User: The target is an FeS cluster biogenesis domain-containing protein from Actinomycetota: MDTDTAVLTVTPKAARKAHALAEKEGRPDAALRLRVVAGGCSGFSYELSFTDAPEPDDHVIEVEGFRVLVDPRSAPIVRGSTLEFNDALLGGGLKVLNPQATHECACGESFSI

The starting binder is a nanobody, numbered sequentially: QVQLVESGGGLVRTGGSLRLSCAASGSTSKRSSMKWYRQAPGLQREWIATIGRKRPASYASSVEGRFTGSRENEETVYLYLNNLEPEDTAVYYCEVFNPDEDEDYWGQGTQVTVSS

Modelled complex:
């Protein structure tokens, strides 16, 4: 395995669905920001939000013309993760699959490494 | 329902140029981005360009610098194909996602053939 593992892999389906959600909110040119925040029952959780203003030091992942941003503090925590879209659950949606996560809360809203 | 019609394909020599167009009609959201894909024989469909509303167009690395996308209006986009190579031979499709119906719409495609 090379030493330069990608910060985040975004599947084409996730990019298309995220782009569609941004369009539905009236923000077709926005990017999706993935941020790891402290909180939840297991210590960390993911925060997804739309923004029109990337920061200069963001990690930018572009798939099919849609940008996903990861701030420098979140990048090491999510490195190697995949952002996918899953509609197998009621209220499903964008999911982060993080190989570094060793435990996830039963509620599914938090994780630890 | 959305109907997409691609046009402008044809046979050209290496180094030639074409302009493709995609016209959307029906109950299209005027906020949607329109995208171009292509599919060469025996290969998977490949994304090549996204034509947004306010941002500059985005391109796959395989076509950047040679292809230029533009929007004429809410329903019509173009893709200018320049310096064509035999490897650009494919059926070219446009696509739009309608967020109100949660559906992707595709045209039937237009054939581009580049001879050596």
């Amino acid at each position: 395995m090379d030493t330069d593992t990608a910060v985040l892999t975004v599947t084409p389906k996730a990019a298309r669905k995220a782009h569609a959600l941004a369009e539905k909110e009236g923000r077709p040119d926005a990017a999706l920001r993935l941020r790891v925040v402290a909180g939840g029952c297991s210590g960390f959780s993911y925060e997804l939000s739309f923004t029109d203003a990337p920061e200069p030091d963001d990690h930018v992942i572009e798939v099919e013309g849609f940008r996903v941003l990861v701030d420098p503090r979140s990048a090491p925590i999510v490195r190697g993760s995949t952002l996918e879209f899953n509609d197998a659950l009621l209220g499903g949606g964008l999911k982060v699959l993080n190989p570094q996560a060793t435990h996830e809360c039963a509620c599914g809203e938090s994780f630890s490494i | 329902q959305v109907q997409l019609v691609e046009s402008g394909g044809g046979l050209v020599r290496t180094g030639g140029s074409l302009r493709l167009s995609c016209a959307a009609s029906g109950s299209t959201s005027k906020r949607s981005s329109m995208k171009w894909y292509r599919q060469a024989p025996g290969l998977q469909r490949e994304w090549i360009a996204t034509i947004g509303r306010k941002r500059p167009a985005s391109y796959a690395s395989s076509v950047e610098g040679r292809f230029t996308g533009s929007r004429e209006n809410e329903e019509t986009v173009y893709l200018y194909l320049n310096n064509l190579e035999p490897e650009d031979t494919a059926v070219y499709y446009c696509e739009v996602f309608n967020p109100d119906e949660d559906e992707d719409y595709w045209g039937q495609g237009t054939q581009v053939t580049v001879s050596s």

Reply: All structures and binding outcomes here are computed predictions, not assay results.

User: The first round makes binder edits R31H and S58A. R31 rests against target G26, and S58 hydrogen-bonds to target E62. Do they gain affinity?

Reply: No, predicted affinity is about unchanged, and the starting design remains the parent sequence. H31 finds no lasting partner and A58 only grazes target E62 and G65, so neither original contact seems essential.

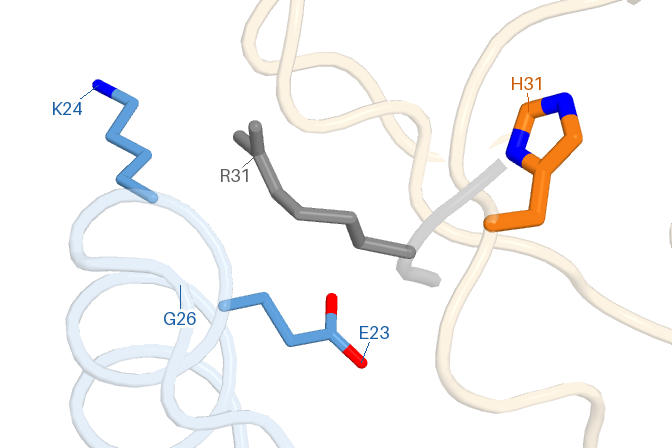
R31H beside target E23, K24 and G26, with the old side chain gray, the new one orange and target residues blue. Dashes in these pictures mark polar contacts in a single prediction; the text goes by what most predictions agree on, which may be fewer bonds.

User: Suppose R31K and T50S are introduced, where T50 hydrogen-bonds to target E64's backbone. What happens to binding?

Reply: It is predicted to weaken greatly, with no reliable binding arrangement. Since position 31 tolerates histidine, I suspect T50S: serine keeps the hydroxyl but lacks the methyl that may orient it.

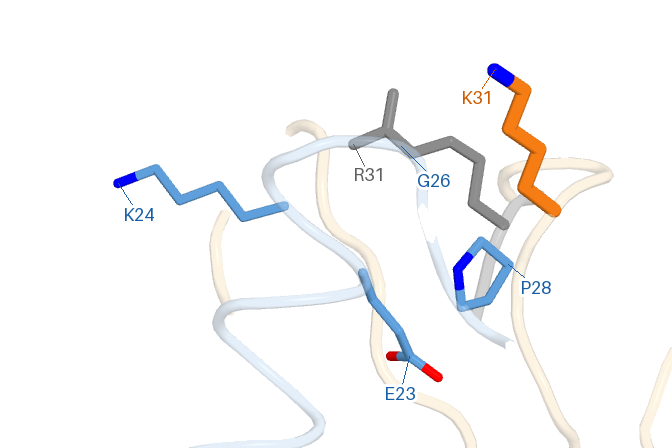
R31K near target E23, K24, G26 and P28.

User: Binder S32 grazes target E23, and K35 forms a salt bridge with target E64. True or false: S32G with K35L boosts affinity.

Reply: False; predicted affinity falls sharply, and the complex becomes uncertain. Leucine cannot pair with polar groups and glycine may loosen CDR1, so either could be responsible.

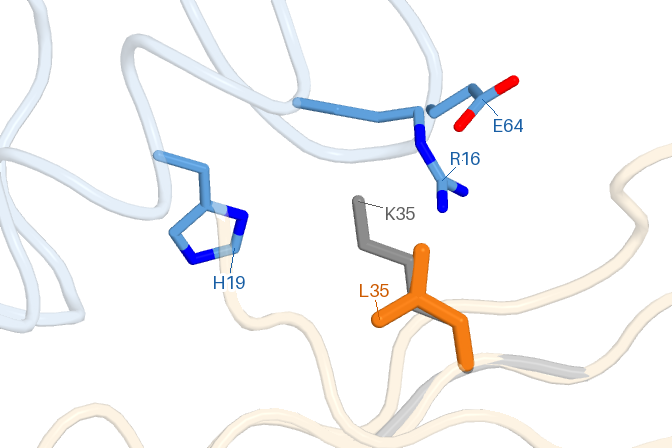
K35L overlaid on the earlier design's pose, near target R16, H19 and E64.

User: Binder K30 and A57 have no consistent target contacts. Do K30G and A57P impair binding?

Reply: No, they improve predicted binding, and both enter the parent sequence. Neither gains a contact, and binder S33 loses a hydrogen bond to target E23. The contacts don't explain the gain; more favorable loop shapes might.

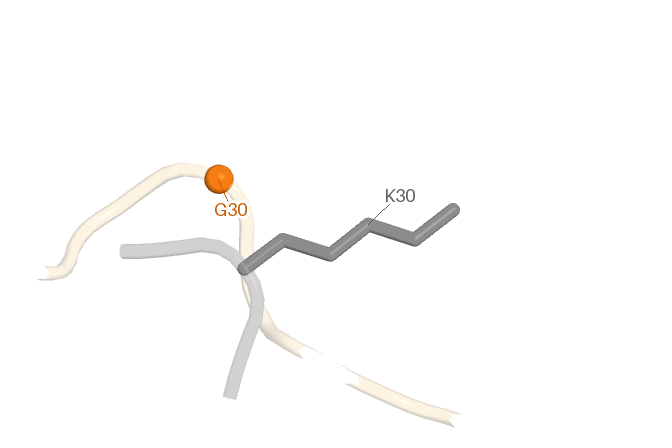
K30G, with no target residue close enough to draw.

User: Binder G52 grazes target D29, and D102 now forms a salt bridge with target K24. Do G52F and D102T cost us anything?

Reply: Yes, predicted binding weakens. F52 settles against target H19 and G65, but T102 only brushes target K17 and D87, and binder F97 leaves target K24. Losing the charge pair may outweigh the ring's added contact.

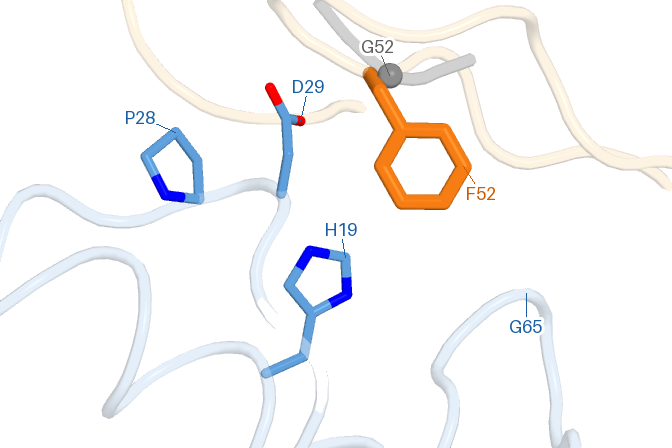
G52F among target H19, P28, D29 and G65.

User: Next are S32A, T50I, R55S and D102Y. Binder S32 grazes target E23, T50 contacts target E64 and G65, and D102 pairs with target K24. R55 lies against target D29 and R67 and bonds to target E62 and G65. What is the expected affinity change?

Reply: A large decrease, with no dependable complex. T50's hydroxyl and two salt bridges go at once, so no single edit can be blamed.

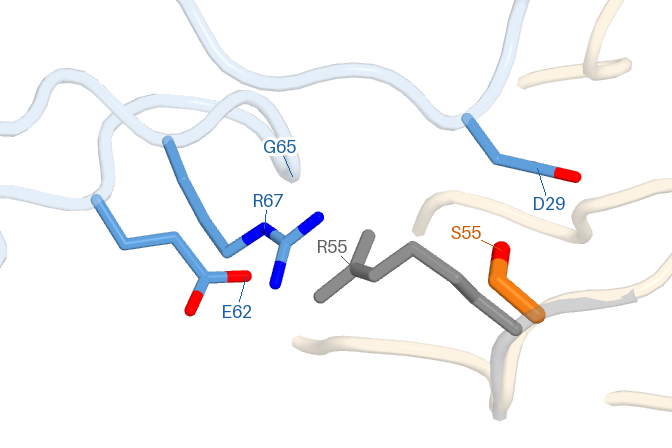
R55S overlaid on the earlier design's pose, near target D29, E62, G65 and R67.

User: Now G52F comes with D104Y, replacing a CDR3 aspartate with no lasting target contact. Is this a gain-of-affinity pair?

Reply: Yes, predicted affinity improves, and both join the parent sequence. F52 lies against target D29 and G65. Y104 rests on target R16 and hydrogen-bonds to its backbone, while binder Y37 and E95 also engage that arginine. Binder R55 trades its salt bridge with target E62 for a backbone bond to target D29. Recruiting R16 probably helps, though the two edits share the credit.

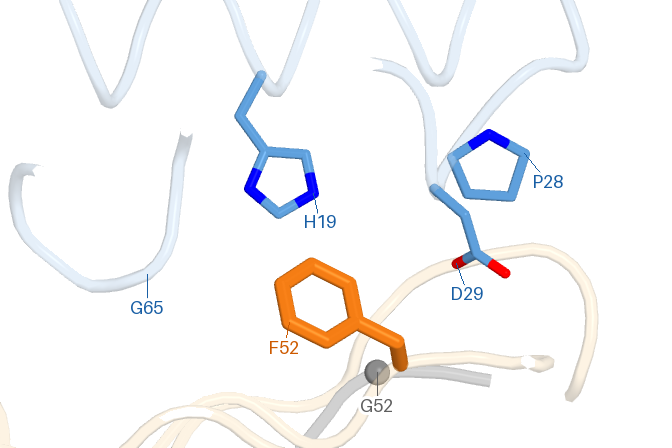
G52F beside target H19, P28, D29 and G65.

User: Binder E95 pairs with target R16, and P99 rests on target K24. Suppose we introduce E95R and P99E?

Reply: Predicted binding weakens greatly, leaving no convincing arrangement. R95 would face another positive charge, and losing proline may unsettle CDR3, even though glutamate could suit the lysine.

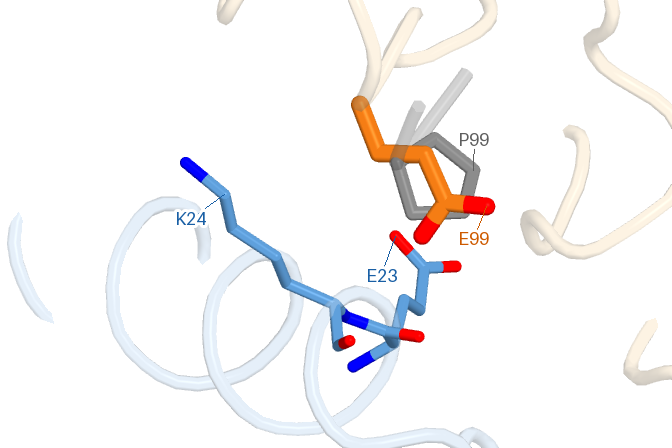
P99E near target E23 and K24.

User: Binder R31 grazes target P28, R55 spans target D29, G65 and R67, S58 bonds to target E62, and D102 to target K24. True or false: R31F, R55Q, S58Y and D102E boost affinity.

Reply: False; predicted affinity drops steeply. F31 finds no steady partner, Q55 keeps only target D29, Y58 leans on target E62 and R67, and E102 switches to target K17. Losing arginine's reach is one plausible cause.

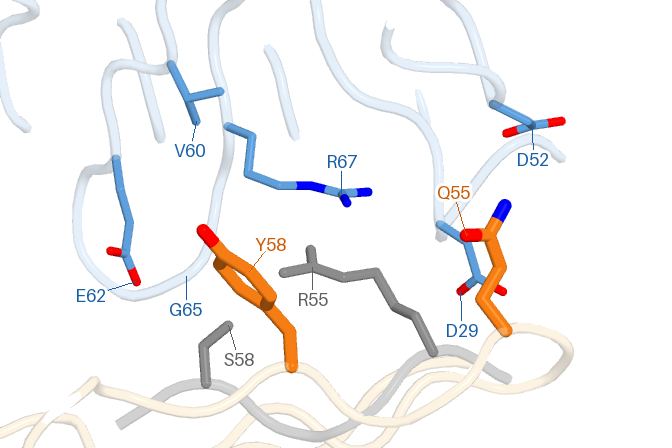
R55Q and S58Y near target D29, E62, G65 and R67.

User: Binder S33 hydrogen-bonds to target H19 and E23, and F97 covers target A20, E23 and K24. Do S33N and F97V impair binding?

Reply: Yes, severely in the prediction. N33 keeps both bonds and adds one to target P28, but V97 reaches only target A20, and binder R53 and R55 lose backbone bonds to target D29. Valine probably covers too little helix, and asparagine may displace CDR2.

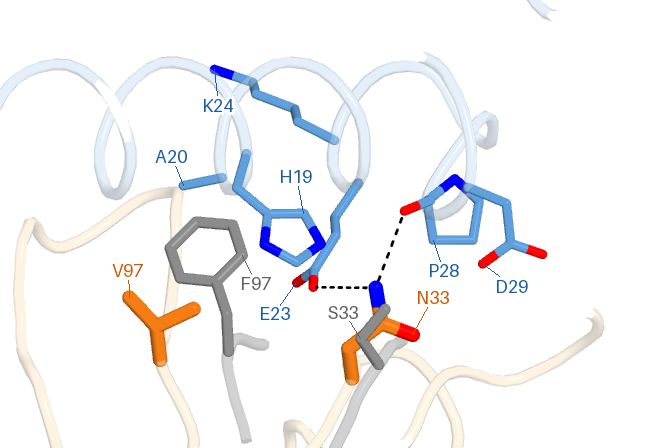
S33N and F97V near target H19, A20, E23, K24 and P28.

User: Do R31N and F97W, replacing that light touch on target P28 and the same helix-covering ring, cost us anything?

Reply: Yes, predicted binding declines. Both keep their partners, but binder Y104 stops resting on target R16. The bulkier tryptophan may shift CDR3, although the contacts explain little.

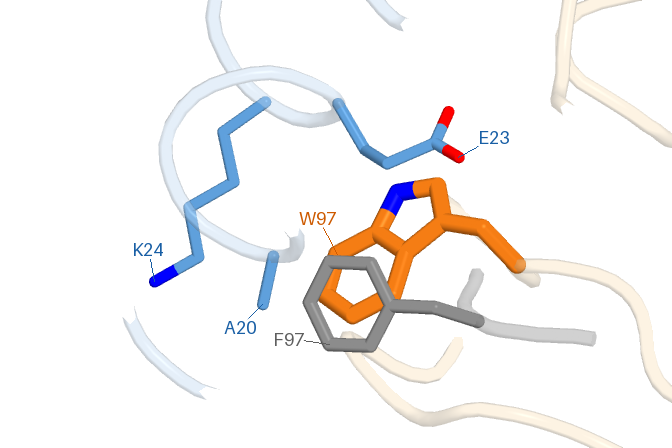
F97W against target A20, E23 and K24.

User: Take S32A, K35L, R55Q and S58P. Binder S32 grazes target E23 and P28, and K35 bonds to target H19 near target R16. R55 still spans target D29, G65 and R67, and S58 bonds to target E62. What affinity change is expected?

Reply: A large decrease. A32 just brushes target E23, L35 has no lasting contact, Q55 holds only target D29, and P58 touches target G65 instead. The combined loss of polar contacts is the likely reason.

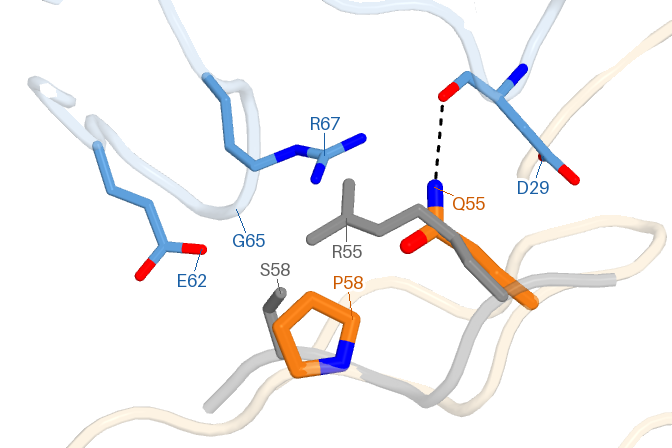
R55Q and S58P near target D29, E62, G65 and R67.

User: Are S58I and Y104W gain-of-affinity edits? They replace hydrogen-bond partners of target E62 and R16, respectively.

Reply: No, predicted affinity is much reduced. I58 meets target G65 instead, and W104 rests on R16 without bonding. Binder Y37 also releases R16, and R55 loosens from target D29 and R67. Greasy bulk seems a poor replacement for these hydroxyl-bearing residues.

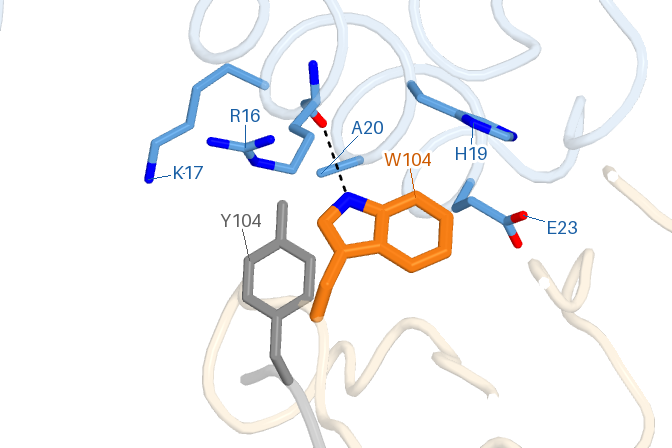
Y104W near target R16, K17, H19 and A20.

User: Binder R53 rests on target P28 and bonds through its backbone to target D29, while F97 covers the helix. Suppose we introduce R53L and F97N?

Reply: Probably little change in predicted binding, so the parent sequence stays. L53 keeps both contacts, which evidently need no charge. N97 hydrogen-bonds to target E23, perhaps compensating for the ring. Binder Y37 and E95 release target R16, while K35 pairs with target E64.

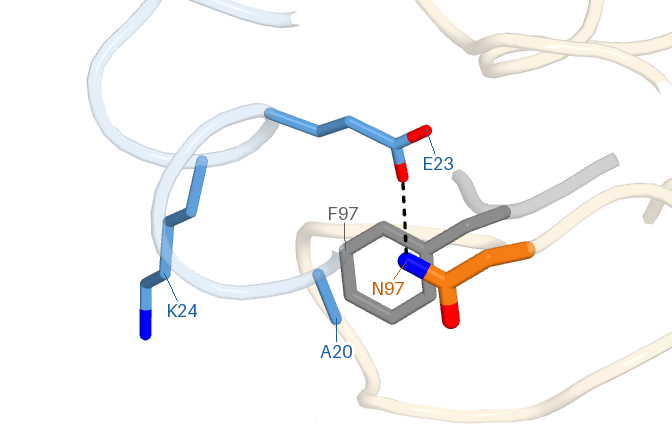
F97N near target A20, E23 and K24.

User: True or false: S32R, K54N, S58M and F97E boost affinity. Binder S32 grazes target E23 and P28, K54's backbone bonds to target D29, S58 bonds to target E62, and F97 covers the helix.

Reply: False; predicted affinity plummets, with no credible complex. E97 may repel target E23, and R32 or M58 may crowd the interface, but the effects are inseparable.

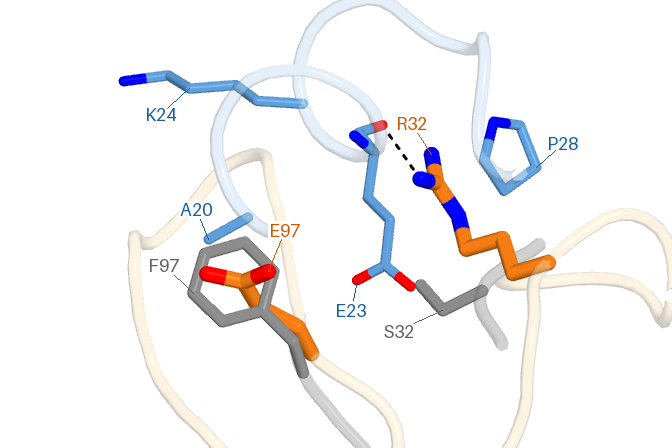
F97E and S32R near target A20, E23, K24 and P28.

User: Do S29G, R31K, R53V and N98D impair binding? Binder S29 and N98 lack steady contacts, R31 grazes target P28, and R53 contacts target P28 and D29.

Reply: No, predicted binding improves, and all four enter the parent sequence. V53 preserves both contacts, K31 brushes target E23 and P28, and G29 and D98 stay unengaged. Binder S32 settles onto target E23, while Y104 keeps only its hydrogen bond to target R16. These small shifts hardly explain the gain. R31K's presence here does strengthen the suspicion against T50S.

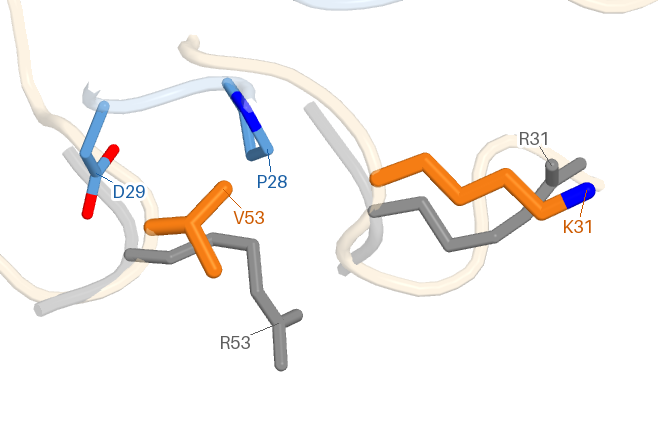
R53V and R31K near target P28 and D29.

User: Do S58T and Y104V, at the hydrogen bonds to target E62 and R16, cost us anything?

Reply: Yes, predicted binding suffers. T58 only grazes target E62 and G65, and V104 loses contact. Since S58A is tolerated, the missing tyrosine or threonine's branching seems likelier to matter than the E62 bond.

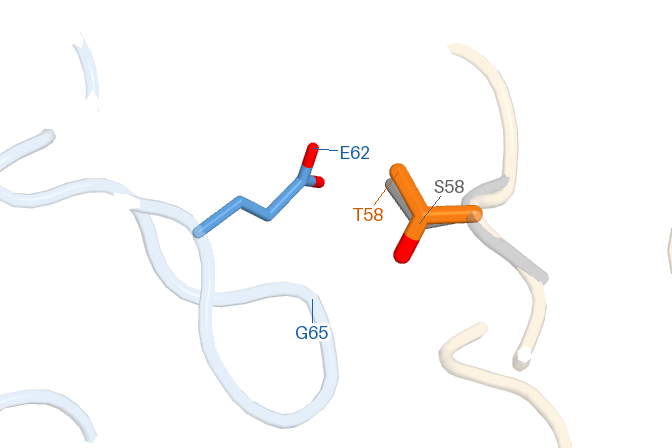
S58T near target E62 and G65.

User: What affinity change is expected for S33L with R55W? Binder S33 bonds to target H19 and E23, and R55 spans target D29, G65 and R67.

Reply: A large decrease, with no trustworthy arrangement. Leucine cannot make serine's side-chain bond, and rigid tryptophan may not fit where flexible arginine does.

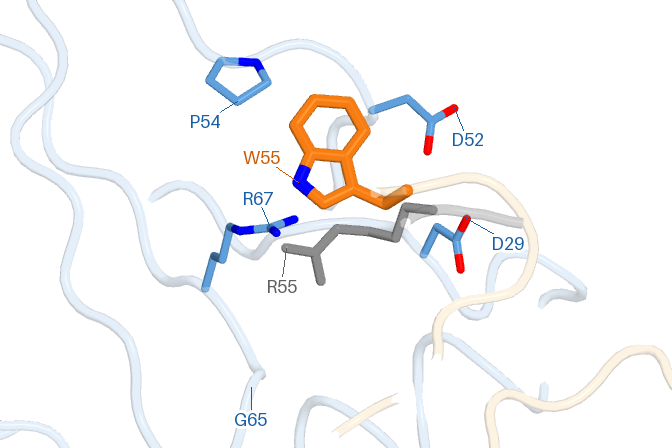
R55W near target D29, G65 and R67.

User: Are R55Y and F97I gain-of-affinity edits, replacing that same arginine and the ring on target A20, E23 and K24?

Reply: No, they reduce predicted affinity. Y55 keeps target D29 and hydrogen-bonds to target R67, removing a like-charge pairing, but loses the bond to target G65. I97 reaches only target A20, and binder D102 releases target K24. As with valine, a branched side chain probably covers the helix poorly.

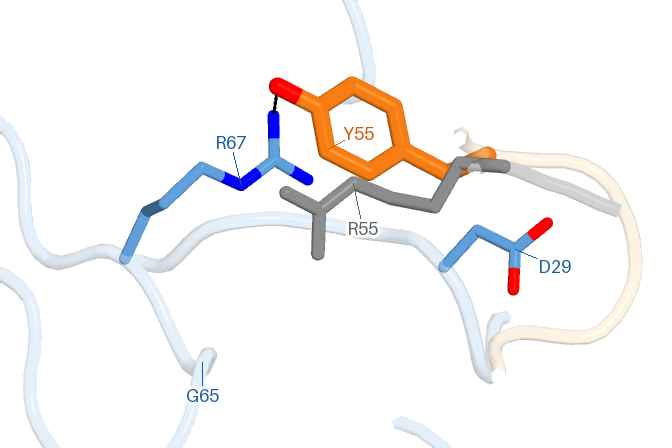
R55Y near target D29, G65 and R67.

User: Which design is best overall, and what does this target want?

Reply: The best carries S29G, K30G, R31K, G52F, R53V, A57P, N98D and D104Y, and is predicted to bind far better than the start: QVQLVESGGGLVRTGGSLRLSCAASGSTGGKSSMKWYRQAPGLQREWIATIFVKRPPSYASSVEGRFTGSRENEETVYLYLNNLEPEDTAVYYCEVFDPDEDEYYWGQGTQVTVSS

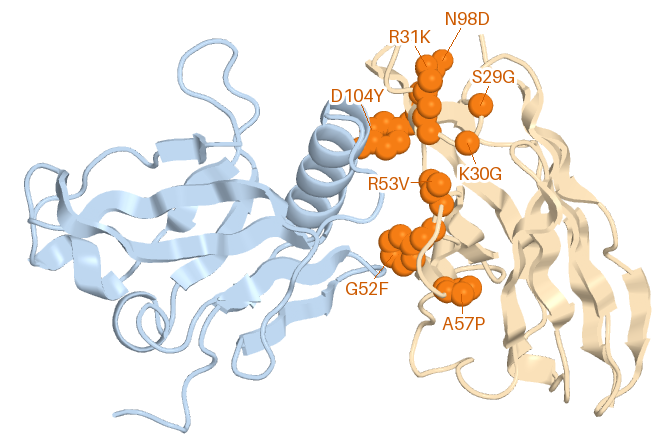
The final complex, with the target pale blue, the binder pale orange and side chains that differ from the start as orange spheres.

Along the target's helix, the predictions favor an acid at binder 95 and tyrosines at 37 and 104 around target R16, plus a small hydroxyl at 33 for target H19. They favor phenylalanine at 97 across target A20, E23 and K24, with asparagine a possible alternative, and P99 and D102 beside that lysine.

At the target's loops, they favor binder T50, Y37 and W47 around target E64 and G65, and a ring at 52 between target H19, D29 and G65. Binder 53 to 55 hold target D29 through their backbone, so 53 can be hydrophobic, while arginine's reach suits 55. Position 58 does best small, as serine or alanine.

Variants that fare poorly put leucine at binder 35, a positive charge at 95, bulk at 33 or 58, or valine, isoleucine, tryptophan or glutamate at 97, or replace T50, R55 or Y104. Because edits always come in groups, each of these preferences remains an inference.